# A nanobody against a Pseudoalteromonas DUF3224 protein

The surface this nanobody covers on its target, a DUF3224 domain-containing protein from Pseudoalteromonas, is made mostly of β-strands. It offers a largely polar stretch of strand with accessible backbone and, beside it, a patch of aromatic and aliphatic side chains.

Target sequence: MAITGTFQISNWQESVTTSMENNCKISNAVVDQSYSGDIIGTSQIHYQLYYNSEGNARFTGYEVLTLTEDQSKKIILQHAGKFEGGSASAQLDVIDCNFDDNLIGKTGNFISKEGGKADYRIG

Starting nanobody: EVQLVESGGGLVQAGGSLRLFCAASGFTYNNAPMAWLRQAPGKRREWVALIDSDGDTYYADSVKDRFTISRDNAKNTVSLQMNSLKPEDTAIYFCARSEYYGKILWGQGTQVTVSS

Predicted complex (target, then binder):
């Protein structure tokens, strides 16, 4: 059975690292999120984003997800995603987990919704 | 919902100065990157200035050393000080906020007209 639910972005702090012609740029972002559904927790993501001249983006990053039930329990997710057509989506890979070896290596995705929310699926 | 409202536009003589303001409301977090863009009649919208979450600023070459972007987080405002104005600066000026994943939210715009 897949692990599913939603997350909500609660903070997005972004700094430009390289500015180029035609409004192209590379940024770093630190992003805080809340998870509900099969995972209940909070997370922080470190993204690197490239924006093209049309404002579309490609991004990669690492997320540390901490479970509400036990703050010592952590899942590390790798993101590879894009923003285009007004919507964000990403592949998710569980690359580490300190409490359940069966999660390591699982893959999934998220698809964004309005208001900084997204539906996630892992497995 | 997030709203951006620009003010401070108007008519000014070449060589003069003008200060634009952008009030932001309805957002769930502070310090999102904010920008000013402009669009002259018949032209593409172009970037003018950007202030990122760390407070670092970036400018288009055409306005560098003449325009200054600043942010007041306590008042949730971003401003653009425009000095040494030229007729080429005539445009509608838009405030923009970079949301999640770089989604851009726009204000309604404020007209700046620089007469010779």
């Amino acid at each position: 059975m897949a692990i599913t639910g939603t997350f909500q972005i609660s903070n997005w702090q972004e700094s430009v690292t390289t500015s180029m012609e035609n409004n192209c740029k590379i940024s770093n972002a630190v992003v805080d999120q809340s998870y509900s559904g099969d995972i209940i927790g909070t997370s922080q993501i470190h993204y690197q984003l490239y924006y093209n001249s049309e404002g579309n983006a490609r991004f990669t990053g690492y997320e540390v997800l901490t479970l509400t039930e036990d703050q010592s329990k952590k899942i590390i997710l790798q993101h590879a995603g894009k923003f285009e057509g007004g919507s964000a989506s990403a592949q998710l890979d569980v690359i580490d987990c300190n409490f359940d070896d069966n999660l390591i290596g699982k893959t999934g995705n998220f698809i964004s919704k309005e208001g900084g929310k997204a539906d996630y699926r892992i497995g | 919902e997030v709203q951006l409202v620009e003010s401070g536009g108007g008519l000014v003589q070449a060589g003069g100065s003008l200060r634009l303001f952008c009030a932001a409301s309805g957002f769930t977090y502070n310090n999102a990157p904010m920008a000013w863009l402009r669009q002259a009649p018949g032209k593409r919208r172009e970037w003018v200035a950007l202030i990122d979450s760390d407070g670092d600023t970036y400018y288009a070459d055409s306005v560098k050393d003449r325009f200054t972007i600043s942010r007041d987080n306590a008042k949730n405002t971003v401003s653009l000080q425009m000095n040494s104005l030229k007729p080429e600066d005539t445009a509608i000026y838009f405030c923009a906020r970079s949301e999640y994943y770089g989604k851009i939210l726009w204000g309604q715009g404020t007209q700046v007209t620089v007469s010779s």

All structures and binding outcomes here are computed predictions, with nothing measured in an experiment. Residues are numbered sequentially along each chain, without an antibody scheme. Each design makes one change to the parent, the best nanobody so far.

## CDR1 and CDR3 on the target's strands

Q: Is complex formation with the target favoured or disfavoured by Y29F?

A: Disfavoured, in the prediction. In the parent, Y29 of CDR1 rests against target N11 and W12. Phenylalanine keeps the ring and drops only the hydroxyl, yet no reliable binding position emerges. The hydroxyl may matter, though the contacts do not show why.

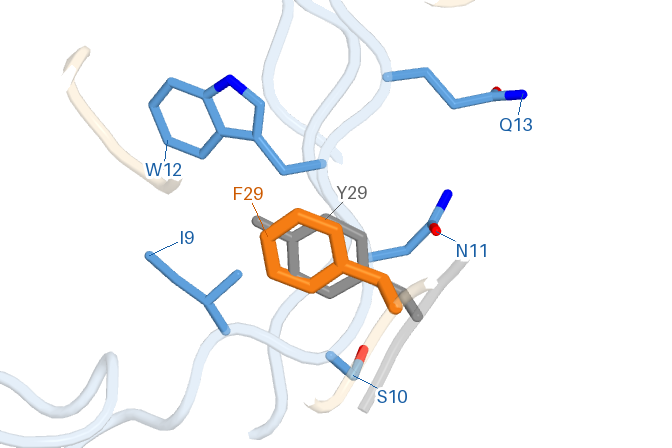
Y29F beside target N11, W12 and Q13, with the old side chain gray, the new one orange and target residues blue. The close-ups each come from a single predicted structure, whose polar contacts are dashed; only those that persist from model to model count as bonds in the text.

Q: Assume S98Q is introduced. Is binding predicted to drop?

A: No, it is predicted to rise. S98 in CDR3 only grazes target E14, whereas glutamine forms hydrogen bonds with target E14 and Y51. Its longer side chain probably brings an amide to polar groups that serine cannot reach well. This design becomes the parent.

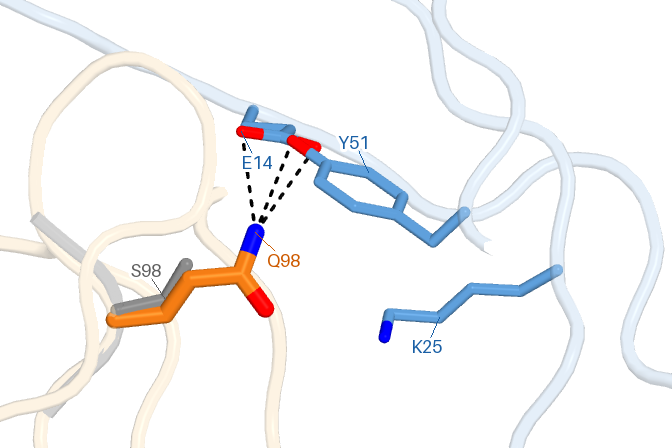
S98Q with target E14, K25 and Y51.

## CDR3 beside target F83

Q: What happens to binding with Y101F?

A: Predicted binding falls sharply. The parent's Y101 sits among target I9, W12, Y47, F59, F83, A88 and F110. Phenylalanine looks suited to such hydrophobic company, but the complex becomes uncertain. Packing alone does not explain the apparent need for the hydroxyl.

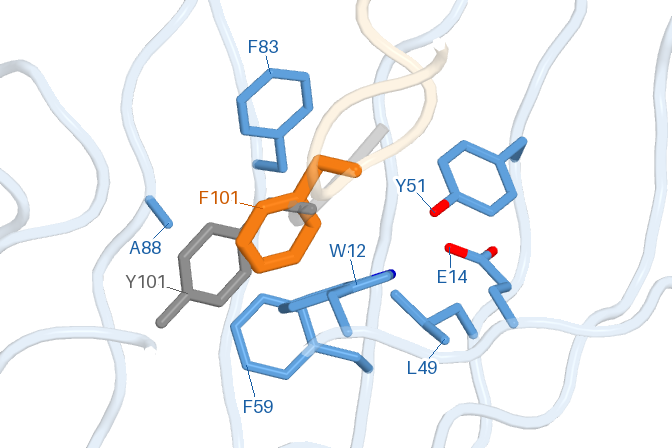
Y101F among target W12, F59, F83 and A88.

Q: K103F: good idea or bad idea for binding?

A: Bad idea, with a large predicted drop. The parent's K103 lies against target F83, and with phenylalanine there the nanobody cannot be placed with confidence. Pairing two rings sounds attractive, but lysine's flexibility or charge may suit this spot better.

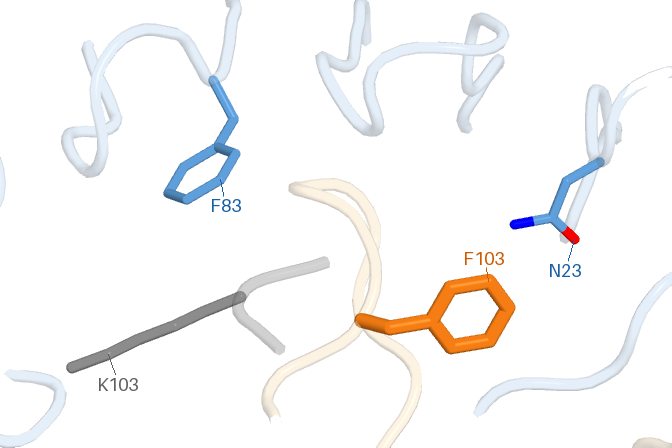
K103F laid onto the parent's pose, with target N23 and F83.

Q: Does G102P favour or disfavour complex formation?

A: It strongly disfavours the modelled complex. The parent's G102 makes only glancing contact with target Y51, G55 and F83, and the proline design has no dependable fit. Proline restricts the backbone, so it may distort the loop that presents the neighbouring Y101.

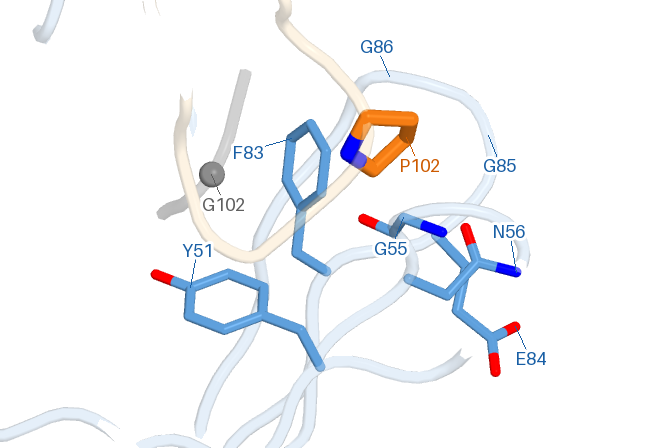
G102P laid onto the parent's pose, near target Y51, G55 and F83.

Q: Suppose G102L is introduced instead. Is binding predicted to drop?

A: Yes, steeply. Glycine's light touch on target Y51, G55 and F83 gives way to an uncertain complex. Leucine restricts the backbone less than proline does, so its bulk is a plausible cause.

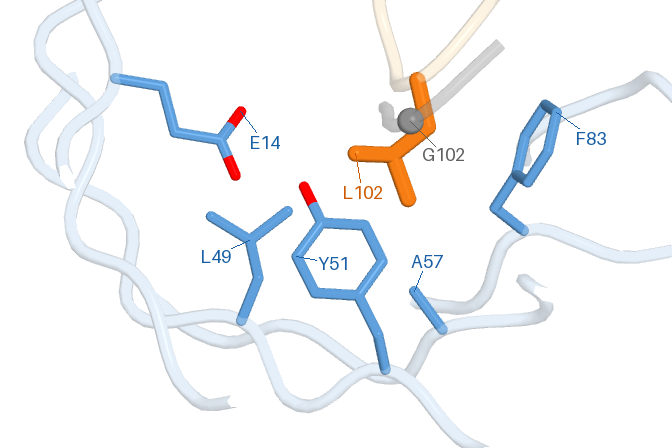
G102L with target L49, Y51, A57 and F83.

## CDR1 and CDR2 along the polar strand

Q: If Y29G goes in, what happens to binding?

A: Computed binding decreases greatly. Glycine removes the whole side chain that covers target N11 and W12, and no clear binding position remains. Lost packing and a looser CDR1 could both contribute.

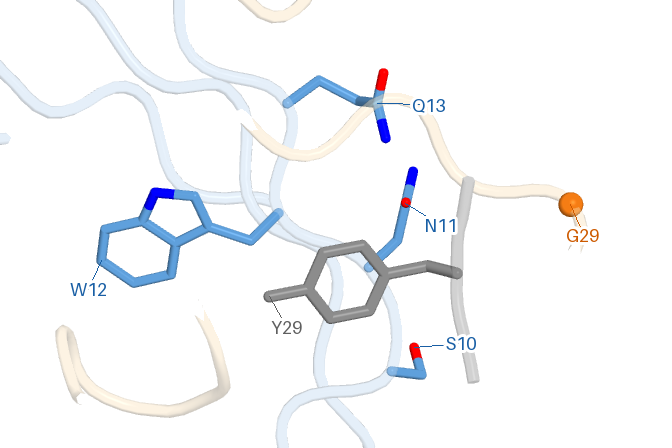
Y29G laid onto the parent's pose, beside target S10, N11, W12 and Q13.

Q: Is N31I a good or a bad idea for binding?

A: A bad one, as predicted affinity is far lower. The parent's N31 only brushes target Q13, yet isoleucine leaves the arrangement of the complex in doubt. So faint a contact does not explain the loss; the branched, nonpolar side chain might disturb the loop's shape.

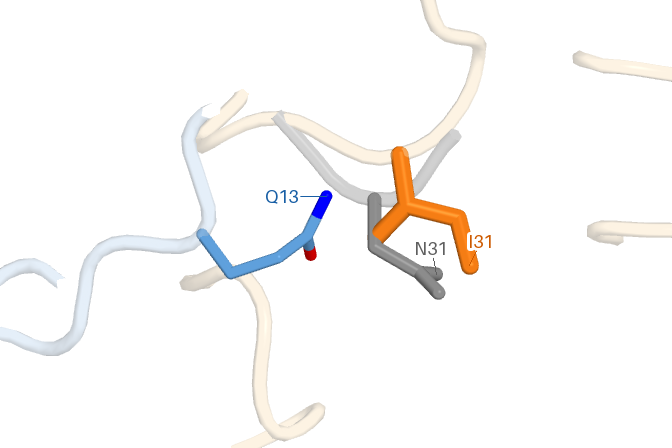
N31I beside target Q13.

Q: Is complex formation favoured or disfavoured by D52A?

A: Disfavoured, as computed. D52 in CDR2 lies against target S15 and hydrogen-bonds to the backbone of target V16, while alanine holds no steady contact. The nanobody shifts: its N30 loses a backbone hydrogen bond to target Q13, its S53 stops packing on that residue, and its P33 leaves target E14. Its Y29 gains contact with target S10. The aspartate thus appears to help align both loops along the strand.

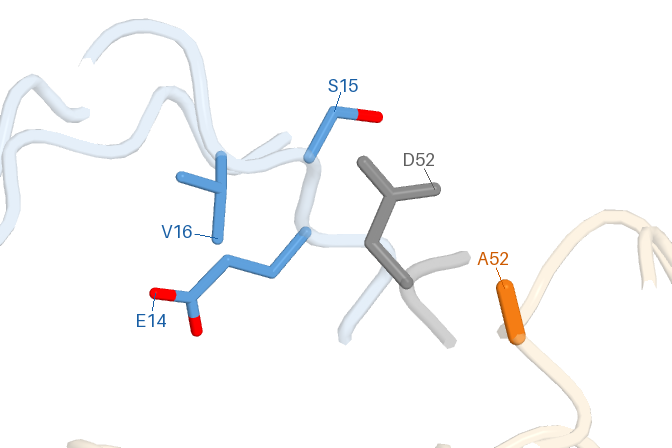
D52A with target E14, S15 and V16.

Q: Assume Y29L is introduced. Is binding expected to drop?

A: Yes, by a wide margin. With leucine replacing the ring against target N11 and W12, the nanobody finds no convincing placement. Hydrophobic character alone seems insufficient here.

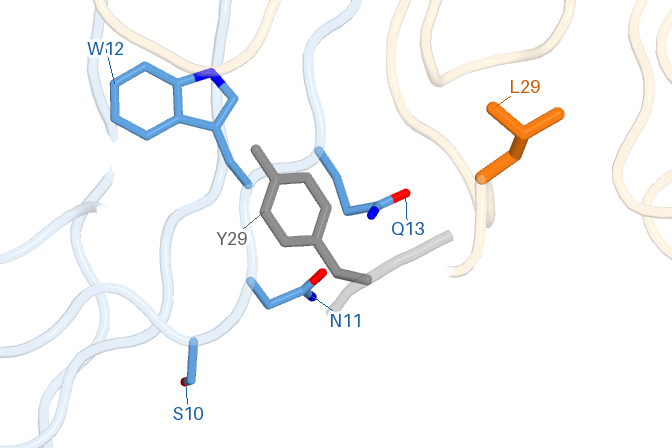
Y29L laid onto the parent's pose, near target N11 and W12.

## Around target W12

Q: What happens to binding when Y100W is introduced?

A: Predicted binding increases. The parent's Y100 contacts target I9, W12 and G116 and hydrogen-bonds to the backbone of G116. Tryptophan gives up that bond, keeps the packing and also covers target G115. Glycines leave backbone exposed, and the broad indole probably lies well across it. This design, S98Q/Y100W, becomes the parent.

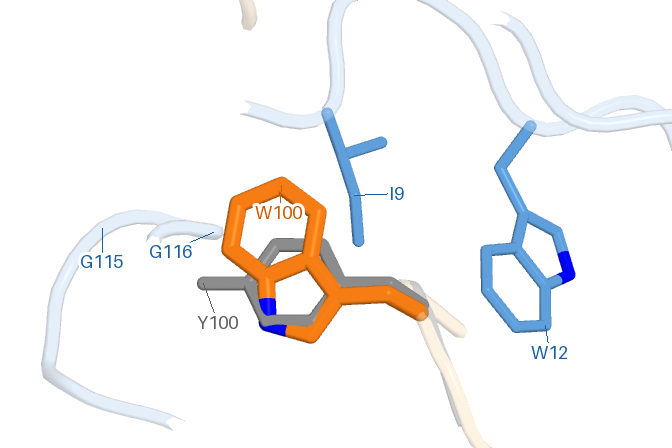
Y100W with target I9, W12, G115 and G116.

Q: Y29F on this new parent: good idea or bad idea?

A: Bad idea; modelled binding drops heavily. The parent's Y29 still rests on target N11 and W12, and removing its hydroxyl again leaves the complex poorly defined. Tryptophan at nanobody position 100 does not make the change tolerable.

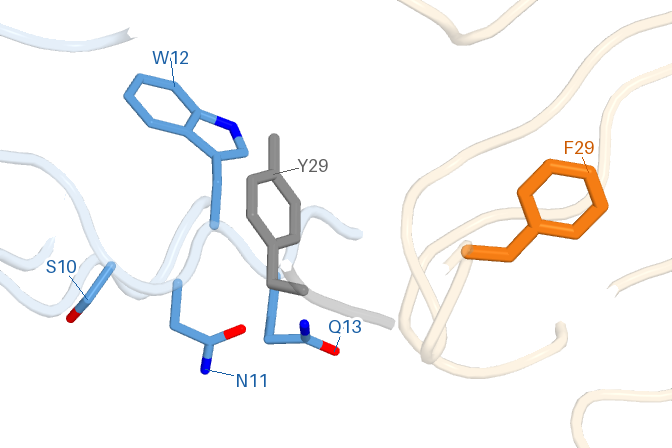
Y29F laid onto the parent's pose, with target S10, N11, W12 and Q13.

Q: Does Y29Q favour or disfavour complex formation?

A: It is predicted to disfavour it strongly. Glutamine keeps tyrosine's contact with target W12 but loses target N11, and the nanobody shifts. Its N30 loses the backbone hydrogen bond to target Q13, while its P33 and framework W47 come away from target E14 and N23, respectively. Tyrosine may therefore steady contacts well beyond its own.

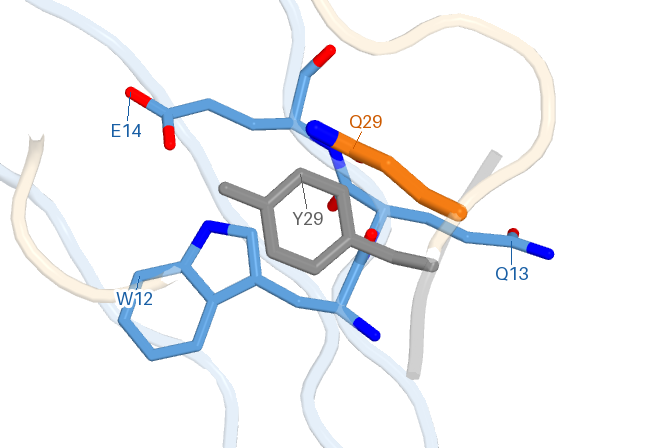
Y29Q with target W12, Q13 and E14, the parent laid onto the new pose.

Q: Suppose Y101H is introduced. Is binding predicted to drop?

A: Yes, severely. The parent's Y101 nestles among target W12, F59, F83 and their neighbours, whereas histidine yields no trustworthy complex. Its smaller, more polar ring probably fits this hydrophobic patch poorly.

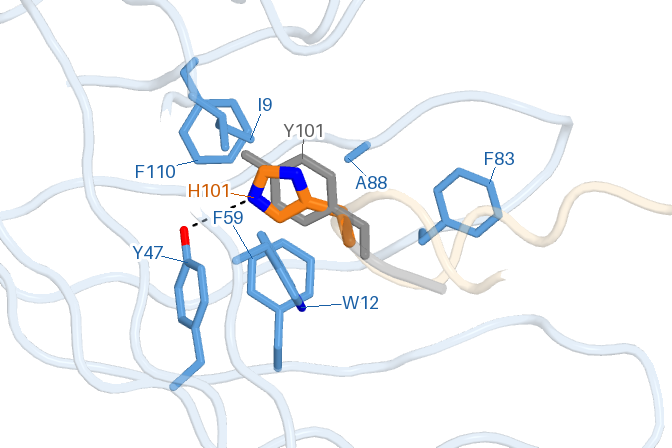
Y101H among target I9, W12, Y47, F59, F83, A88 and F110.

Q: What does Y29N do to binding?

A: Computed binding decreases sharply. Asparagine touches target W12 and adds a hydrogen bond to its backbone, but lacks tyrosine's contact with target N11. As with glutamine, nanobody N30, P33 and W47 lose their respective holds on target Q13, E14 and N23. The new bond apparently cannot replace what tyrosine supplies.

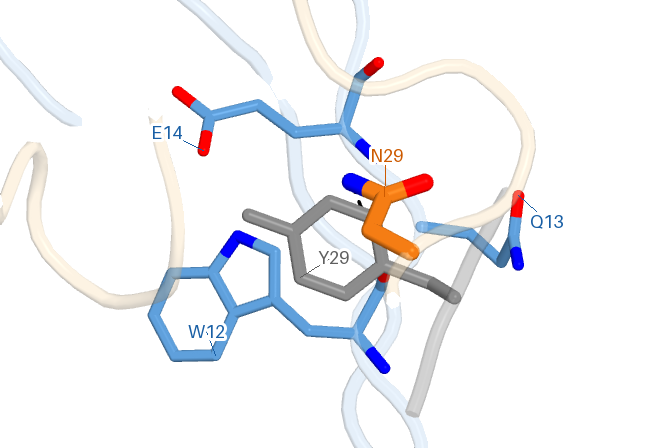
Y29N with target W12, Q13 and E14, the parent laid onto the new pose.

Q: How about Y101M: good or bad for binding?

A: Bad, with a large predicted loss. Methionine is hydrophobic, like most of the target patch around the parent's Y101, but the design has no reliable binding position. Together with phenylalanine and histidine, this suggests that the site needs both tyrosine's ring and its hydroxyl.

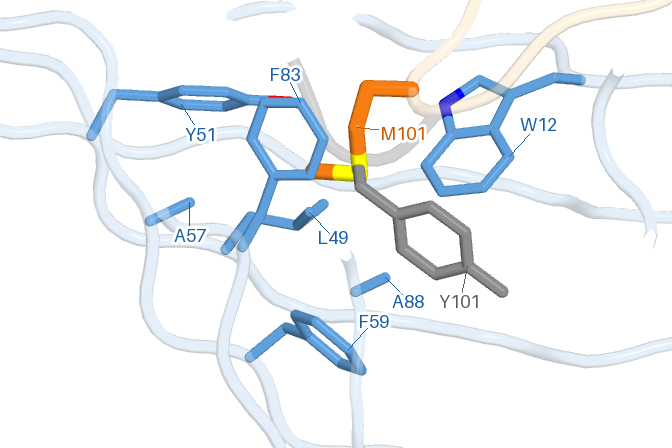
Y101M with target W12, L49, F59 and F83.

## Near target E14, S15 and G55

Q: Is complex formation favoured or disfavoured by P33M?

A: Favoured, in the prediction. Proline and methionine at this CDR1 position both lie against target E14, and nanobody Q98 loses its hydrogen bond to that residue. The contacts do not explain the gain, although a longer, flexible side chain may fit more snugly. This design, P33M/S98Q/Y100W, becomes the parent.

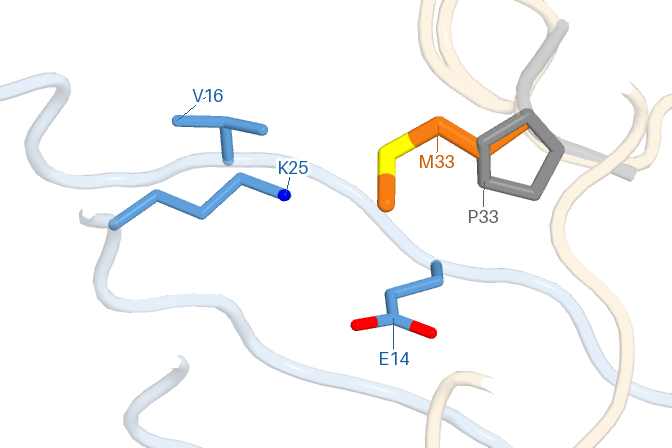
P33M with target E14, V16 and K25.

Q: Assume G102S is introduced. Is binding predicted to drop?

A: No, it is predicted to stay about level. Where glycine hardly meets the target, serine sits against target G55 and F83 and hydrogen-bonds to the G55 backbone. Nanobody Y29 gains target S10, and nanobody Q98 regains its bond to target E14. Nanobody Y101 picks up target L49 but loses target I9 and F110. Gains and losses seem to cancel, and the parent keeps glycine.

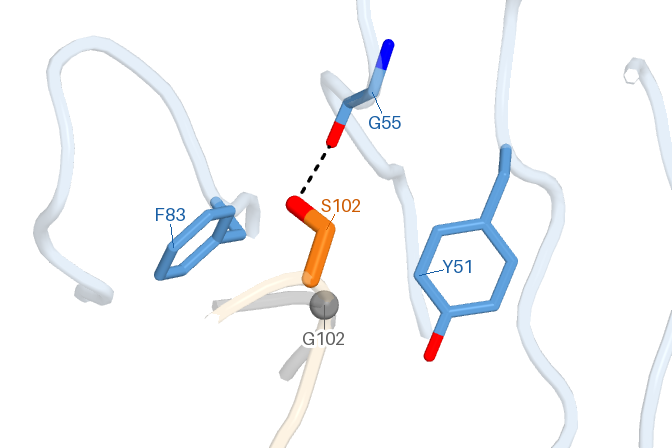
G102S with target Y51, G55 and F83.

Q: What happens to binding with D52Y?

A: Modelled binding falls a long way. The parent's D52 touches target S15 and bonds to the backbone of target V16, while tyrosine leaves the complex uncertain. Taken with alanine, this suggests that the position suits a short side chain able to accept a hydrogen bond.

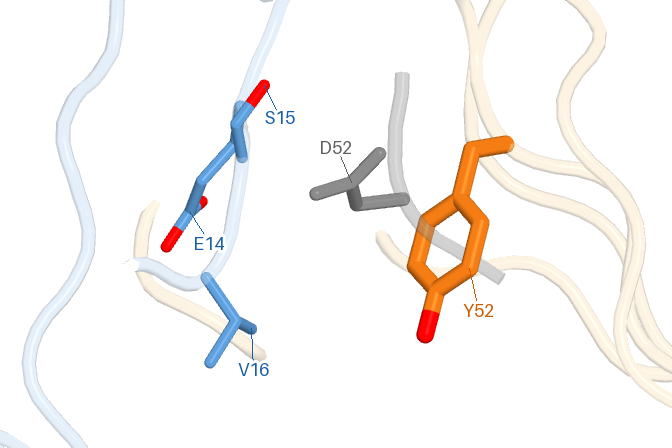
D52Y with target E14, S15 and V16.

## The whole interface

The best design overall is P33M/S98Q/Y100W. Its predicted binding is far better than that of the starting nanobody, and its interface is modelled with confidence.

Final nanobody: EVQLVESGGGLVQAGGSLRLFCAASGFTYNNAMMAWLRQAPGKRREWVALIDSDGDTYYADSVKDRFTISRDNAKNTVSLQMNSLKPEDTAIYFCARQEWYGKILWGQGTQVTVSS

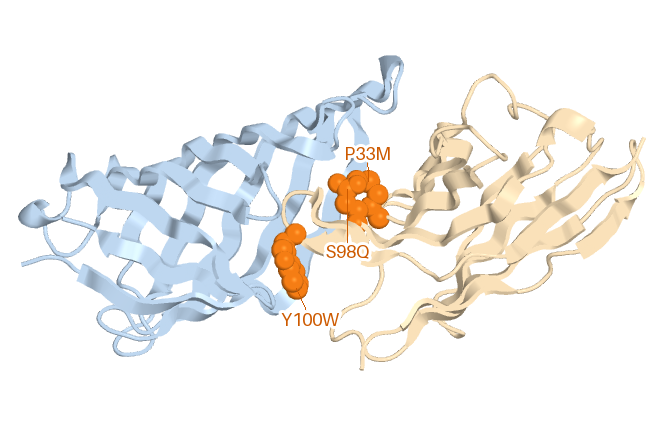
The whole final complex, with the target pale blue, the nanobody pale orange and the side chains changed by P33M/S98Q/Y100W as orange spheres.

On the target's hydrophobic patch, the predictions favour large aromatic side chains from CDR3: tyrosine at 101 among target W12, F59, F83 and their neighbours, and tryptophan at 100 across target I9, W12, G115 and G116. In CDR1 they favour tyrosine at 29, against target N11 and W12, over every replacement tried.

Along the polar strand, they favour aspartate at nanobody position 52, bonded to the backbone of target V16, and methionine at 33, against target E14. Nanobody N30, S53, D54 and Y58 also hydrogen-bond to this strand, though no design tests them. Nearby, glutamine at nanobody position 98 has the reach to bond with target Y51, and lysine at 103 lies on target F83 and, in the final complex, forms a salt bridge with target E114.

The predictions favour keeping nanobody position 102 small, as glycine or serine, and avoiding proline or leucine there. They also argue against isoleucine at 31, alanine or tyrosine at 52, phenylalanine at 103, and even the removal of a hydroxyl from the nanobody's Y29 or Y101.